The target is protease synthase and sporulation negative regulatory protein PAI 1, from Planctomycetia.

Target sequence: MVQAHTTRAKGNTGVEKIMVAIRIADAGDAGALAELGRRTFHDTFAAYNRPEDMDAYMNEAFSAERISAEIREPGAVYLVAEASLKVIGFARIAPAAPPACITGPAPVRLAKLYVSTDTIGSGVGAALMRAGIEWAKGAGHETLWLGVWEHNHRAKAFYTRWGFVPVGAETFRLGSDDQSDVLMQLVLSEGGG

Starting minibinder sequence: MTLEELRRKAEEFAREILERYPGKIKLVQLIIFPGKDDDDLVVNIFIEFNDGKLRARLKLKRR

The two are predicted to dock like this:
Amino acid sequence: MVQAHTTRAKGNTGVEKIMVAIRIADAGDAGALAELGRRTFHDTFAAYNRPEDMDAYMNEAFSAERISAEIREPGAVYLVAEASLKVIGFARIAPAAPPACITGPAPVRLAKLYVSTDTIGSGVGAALMRAGIEWAKGAGHETLWLGVWEHNHRAKAFYTRWGFVPVGAETFRLGSDDQSDVLMQLVLSEGGG
Amino acid sequence: MTLEELRRKAEEFAREILERYPGKIKLVQLIIFPGKDDDDLVVNIFIEFNDGKLRARLKLKRR
Repeated sequence: MVQAHTTRAKGNTGVEKIMVAIRIADAGDAGALAELGRRTFHDTFAAYNRPEDMDAYMNEAFSAERISAEIREPGAVYLVAEASLKVIGFARIAPAAPPACITGPAPVRLAKLYVSTDTIGSGVGAALMRAGIEWAKGAGHETLWLGVWEHNHRAKAFYTRWGFVPVGAETFRLGSDDQSDVLMQLVLSEGGG
Repeated sequence: MTLEELRRKAEEFAREILERYPGKIKLVQLIIFPGKDDDDLVVNIFIEFNDGKLRARLKLKRR
């Protein structure tokens, strides 16, 4: 399951919230990323899943220990979005064996894209995507791919605006339930943004 | 120049842009990637205006 999730419209006009810095995570970020990941995943999916399935997934995927290990993974990256010295979003890009329907050259997976609900609609998701594309190109990748829950219509619309196209489907397991993801890919081009 | 110094310079530039165009900027985005280990750093600055389509992309390098 792609942990990329939706944006919601939110009015916020402070000067500090107009400026977003995107940087690579370090070990000190693991706790903040775990907390943000659990909170945003819960806010997005809790209404559609059993509580015990949610807890099992969140405890596994968004522990500080798991994220700390992922921060150290070679060939992968956590990108952190900051405003006013607060972490307000993050993305993870990592190598993964692509399903056969991912046909673009030199693929890499956009594994996570999470934005604090307080900043949805402020452009932070777009900022993380732009930075992810820049990172992937600099690392020699030519295709980003992802899976997104079939009913996450906002996230699918967001990825479509960035030029991702649907290419297949895959089953994703959340606790004891199977979910269906749409698989999407974006072939990266120079100067795109 | 250090990562922190380059980031500070990029933030200062962004702040100057925000002051120069009050109320007209939707988002200023700094993308900060360290180079190999610790010697190179690139900061890309993207500026999106509310009603205009002007985007500025600046690349700052260590050195």

All structures and binding outcomes described here are computed predictions, not measurements.

The first design makes four edits to the starting binder, which serves as the initial reference: R to Y at position 15 and L to I at position 18 in the helix, and Q to N at position 29 and I to L at position 31 in the first strand. R15 grazes target M19, and L18 rests on target V15 and I18. Q29 hydrogen-bonds to target R130 and the backbone of A127, while I31 lies against target I22, R130 and A131.

As far as predicted binding goes, the set is neutral, and the reference stays. Y15 rests on target V15 and M19, and position 18 keeps its partners, but N29 loses both hydrogen bonds and L31 leaves target R130. Gains and losses may cancel.

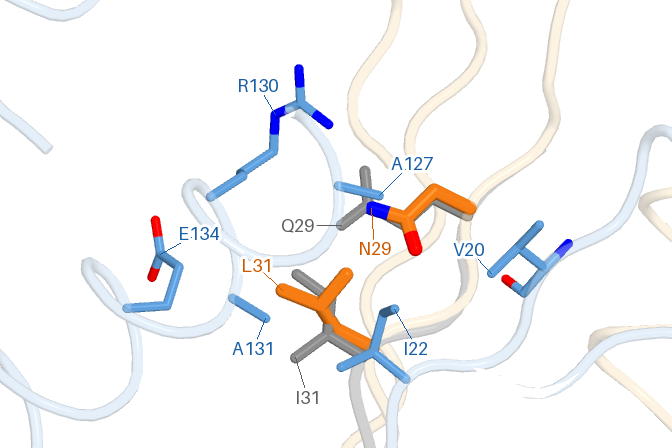
Q to N at position 29 and I to L at position 31 near target I22, A127, R130 and A131, with old side chains gray, new ones orange and target residues blue. Dashes in these pictures mark polar contacts in a single prediction; the description keeps to bonds found in a majority of the models.

The second design changes I to W at position 32 and P to W at position 34, both in the first strand. I32 shares a backbone hydrogen bond with target I22, and P34 leans on target I24. Given these edits, the variant is expected to fall short of the reference in binding. No reliable bound arrangement emerges. Two bulky indole rings may crowd the paired strands, though neither can be singled out.

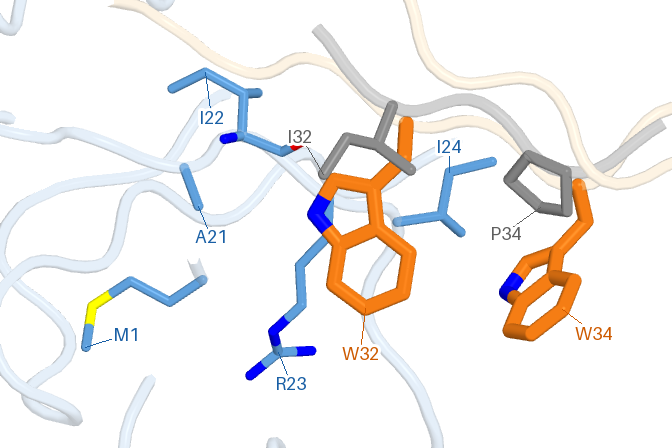
I to W at position 32 and P to W at position 34, beside target I22, R23 and I24.

The third design changes L to Y at position 3 in the helix and R to K at position 55 in the third strand. L3 has no lasting contact with the target, while R55 sits near the like charge of target R130. Bearing these substitutions, the binder is predicted to bind more strongly, and it becomes the reference. Y3 brushes target R23, and K55 has no regular partner. Relief of charge repulsion is a plausible cause, but the tyrosine may also contribute.

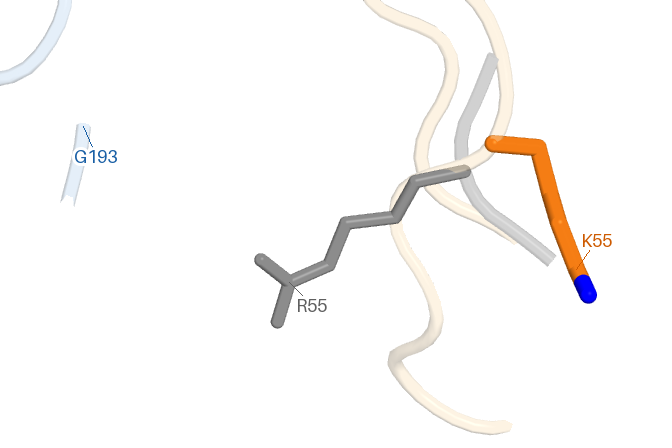
R to K at position 55, shown with target G193.

The fourth design combines Y to W at position 3, A to Q at position 14 and R to Y at position 15 in the helix with L to Y at position 27 in the first strand. Y3 lightly touches target R23. A14 sits against target M19, which binder R15 grazes, and L27 nestles among target I18, V20 and G123. With these edits installed, the design is predicted to prove a far inferior binder. Its placement on the target is uncertain. The larger, more polar side chains at positions 14 and 27 may fit poorly against this nonpolar surface.

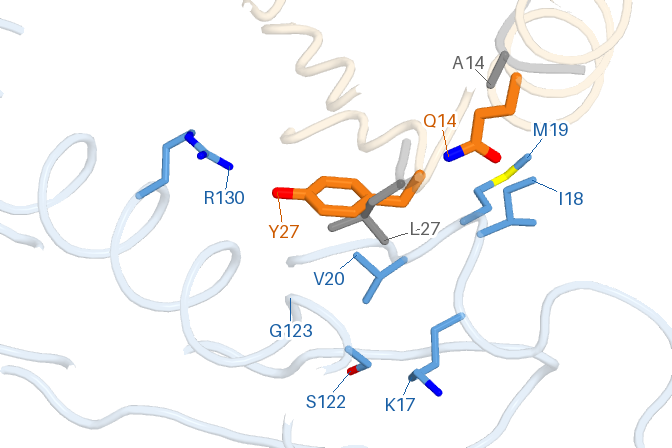
L to Y at position 27 and A to Q at position 14, laid onto the reference pose near target I18, M19, V20 and G123.

The fifth design changes I to K at position 31 and, in the second strand, N to D at position 44. I31 contacts target I22, R130 and A131, and N44 hydrogen-bonds to target E134. With this pair, the binder's modelled hold on the target loosens greatly, leaving no dependable view of the contacts. Either edit could be responsible: lysine would bring positive charge into a largely nonpolar site beside target R130, and aspartate would face the negative charge of target E134.

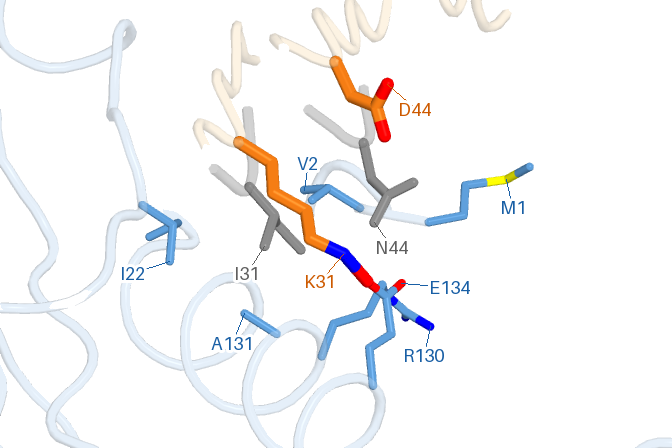
I to K at position 31 and N to D at position 44, with target I22, R130, A131 and E134.

The sixth design changes L to V at position 30 in the first strand and L to F at position 54 in the third. L30 pairs its backbone with target V20 and I22 and touches target A21, while L54 has no consistent partner. The takeaway for these edits is that predicted binding deteriorates. The complex is too uncertain to show why, although the shorter valine might weaken packing around the paired strands.

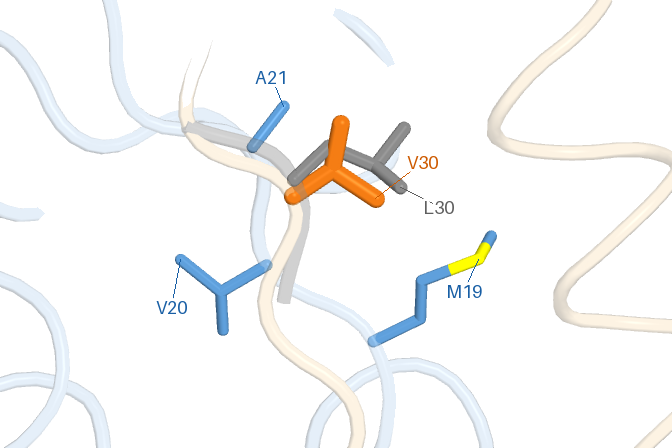
L to V at position 30, alongside target M19, V20 and A21.

The seventh design makes a single edit, Q to A at position 29. In the reference, this glutamine lies against target V20 and A127 and hydrogen-bonds to target R130 and the A127 backbone. As far as predicted binding goes, the edit is highly beneficial, and this design becomes the reference.

A29 only skims target V20 and A127, and the hydrogen bonds are gone, so the contacts alone do not explain the gain. A small side chain may let the strand settle without the cost of stripping water from an amide. The asparagine tried earlier, among other edits, kept an amide while losing the bonds.

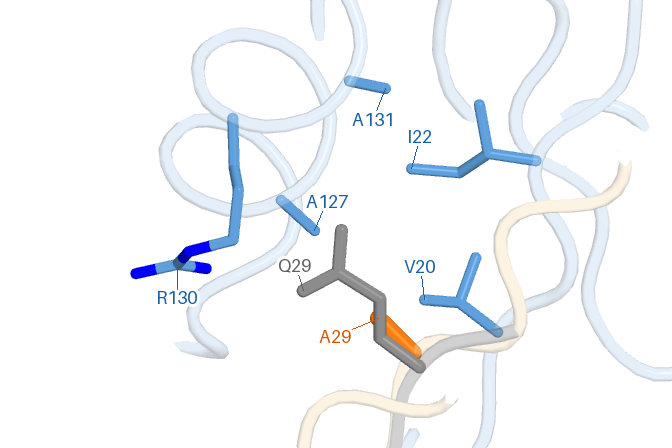
Q to A at position 29, near target V20, A127 and R130.

The eighth design changes Y to R at position 3, R to F at position 7, A to R at position 29 and N to D at position 44. In the helix, Y3 rests on target R23, while R7 touches target A21 and forms a salt bridge with target E82, close to the like charge of R23. A29 skims target V20 and A127, and N44 bonds to target E134.

Given these edits, the variant is expected to fall far short of the reference in binding. It cannot be placed with confidence. Three edits could set like charges together, binder R3 with target R23, binder R29 with target R130 and binder D44 with target E134, but their shares cannot be separated.

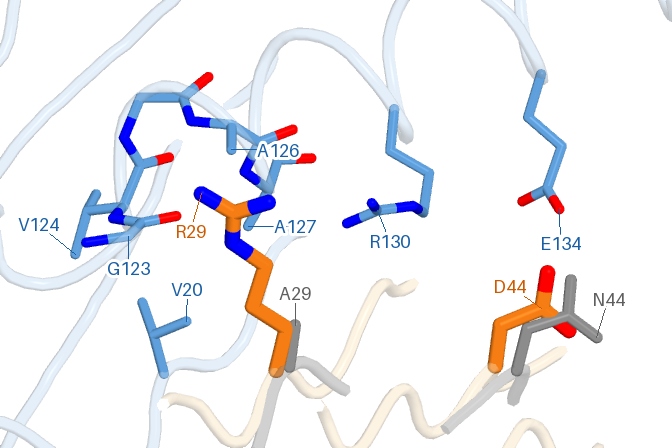
A to R at position 29 and N to D at position 44, laid onto the reference pose near target V20, A127, R130 and E134.

The ninth design changes I to F at position 31, where isoleucine now rests on target I22 and A131. Bearing this substitution, the binder is predicted to bind less strongly. F31 keeps those partners and adds target A127 and R130, but binder F33 trades target E134 and W135 for I22 and R23. The larger side chain seems to push the neighbouring ring out of its preferred seat.

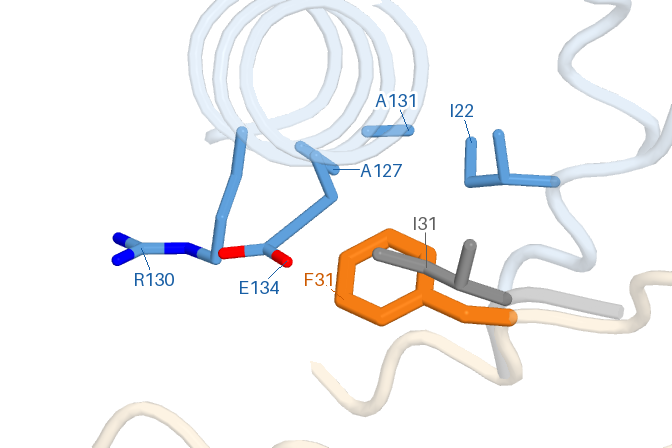
I to F at position 31, among target I22, A127, R130 and A131.

The tenth design changes E to Q at position 11 and L to I at position 18 in the helix, and L to W at position 41 and F to Y at position 46 in the second strand. E11 lies on target M19, L18 on target I18 and F46 on target R130, while L41 has no stable contact. With these edits, the binder's modelled hold on the target tightens, and all four pass into the new reference.

Y46 keeps target R130 and adds a hydrogen bond to target E134. Binder I18 touches target V15 and I18, Q11 stays on target M19, and W41 finds no partner. Elsewhere, binder R15 and I25 gain contacts with target V15 and I18, respectively, while binder R7 loses its salt bridge. The tyrosine hydroxyl and the added packing are plausible contributors, though no edit is tested alone.

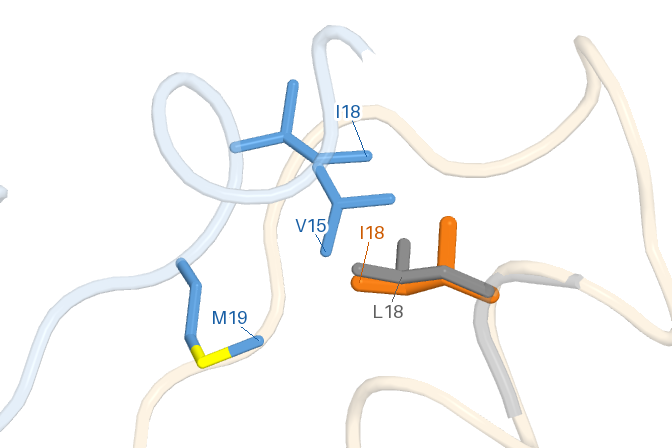
L to I at position 18, facing target V15, I18 and M19.

The eleventh design changes F to I at position 33 in the first strand, where the ring sits among target I24, L79, A131 and W135. With isoleucine installed, the design is predicted to prove an inferior binder. I33 makes only glancing contact with target I24 and E134. Hydrophobic character alone is apparently insufficient here, and the pocket seems to need the ring's reach and broad face.

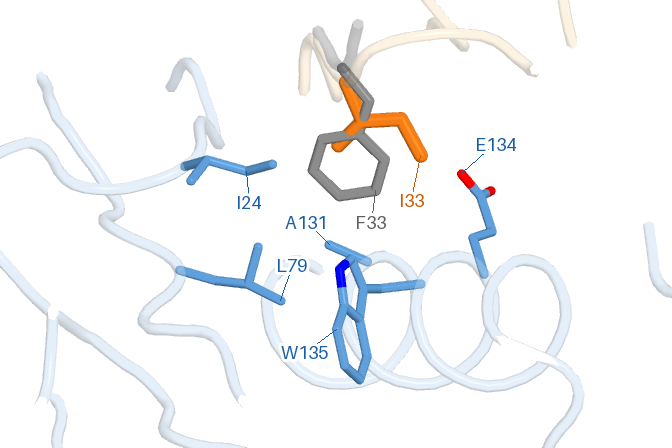
F to I at position 33, with target I24, L79, A131, E134 and W135.

The twelfth design changes K to P at position 36, a loop residue with no sustained target contact. The takeaway for this edit is that predicted binding holds steady, so the reference is retained. P36 likewise engages nothing on the target, which may explain the tolerance. A salt bridge appears between binder R15 and target E16 without evident benefit.

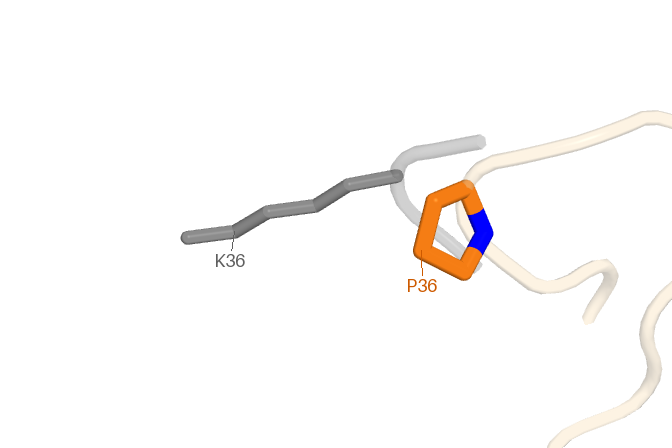
K to P at position 36, with no target residue close enough to be drawn.

The thirteenth design edits the loop after the helix, with Y to H at position 21 and I to P at position 25. Y21 has no regular target partner, and I25 leans on target I18. As far as predicted binding goes, the pair is neutral and is not carried forward. P25 still touches target I18, so its nonpolar ring may stand in for isoleucine. Binder V28 gains contact with target M19, while binder R15, I18 and K26 give up some packing.

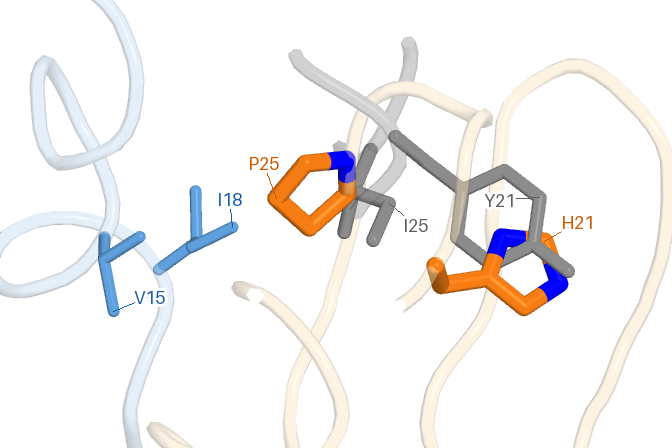
I to P at position 25 and Y to H at position 21, with target V15 and I18.

The fourteenth design changes Y to L at position 3, R to S at position 7, I to V at position 25 and, in the second strand, E to F at position 48. Y3, R7 and I25 rest on target R23, A21 and I18, respectively, and E48 just reaches target G123. Given these edits, the variant is expected to fall short of the reference in binding. V25 keeps its partner and F48 meets target A126 and A127, but L3 and S7 disengage, and binder L54 loses its contact with target R130. Losses at the start of the helix may outweigh what the phenylalanine adds.

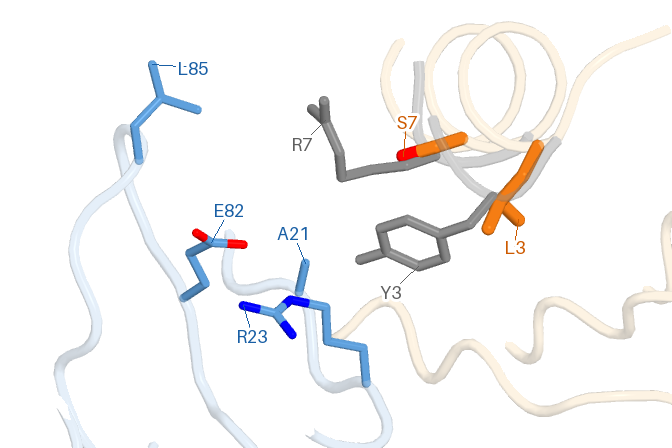
Y to L at position 3 and R to S at position 7, near target A21, R23, E82 and L85.

The fifteenth design changes P to V at position 34, where proline touches target I24. Bearing this substitution, the binder is predicted to bind with about unchanged strength, and the reference stands. V34 makes no lasting contact, which suggests that the proline's contact contributes little.

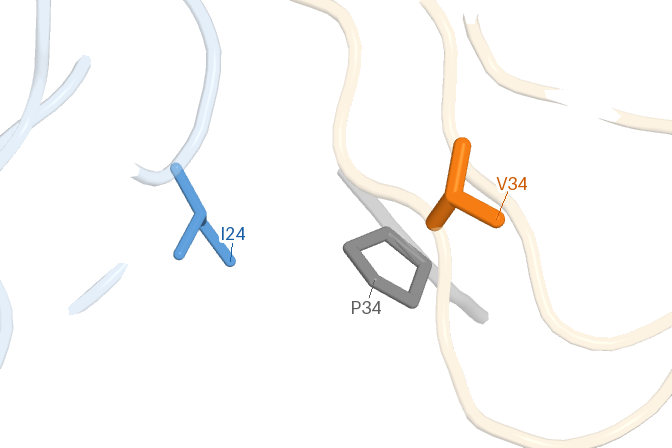
P to V at position 34, beside target I24.

The best design overall is the tenth, which has a confidently modelled interface and is predicted to bind far better than the start. Its accumulated edits leave Y3, Q11, I18, A29, W41, Y46 and K55.

Final sequence: MTYEELRRKAQEFAREIIERYPGKIKLVALIIFPGKDDDDWVVNIYIEFNDGKLKARLKLKRR

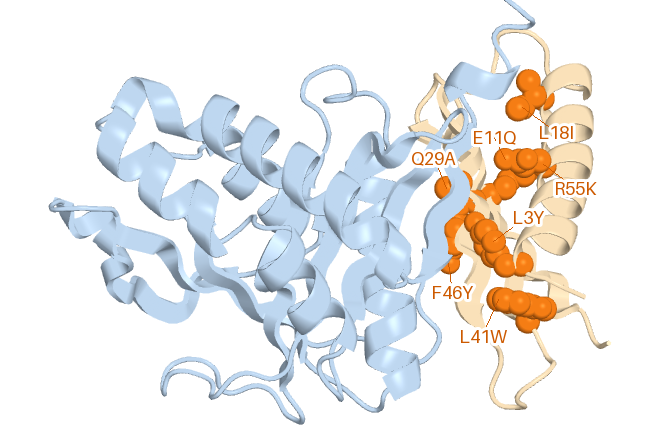
The final complex, with the target pale blue, the binder pale orange and the side chains that differ from the start as orange spheres.

Against this target, the predictions favor a binder strand whose backbone at positions 28, 30 and 32 pairs with target I18, V20 and I22. Its side chains do best when nonpolar and matched in size to their sites: leucine at 27, a small alanine at 29, a medium aliphatic residue at 31, and phenylalanine at 33 reaching target L79 and W135. In the favored design, the helix covers target V15, I18 and M19 and uses Y3 and R7 to meet target R23 and A21. The binder's uncharged N44 and Y46 hydrogen-bond to target E134. Positions 21, 25, 34 and 36 tolerate some change.

The predictions disfavor phenylalanine at 31 and isoleucine at 33. Less certainly, because the edits come in groups, they argue against added bulk at 14, 27 and 32, a shorter side chain at 30, loss of the contacts at 3 and 7, and like charges facing target R23, R130 or E134.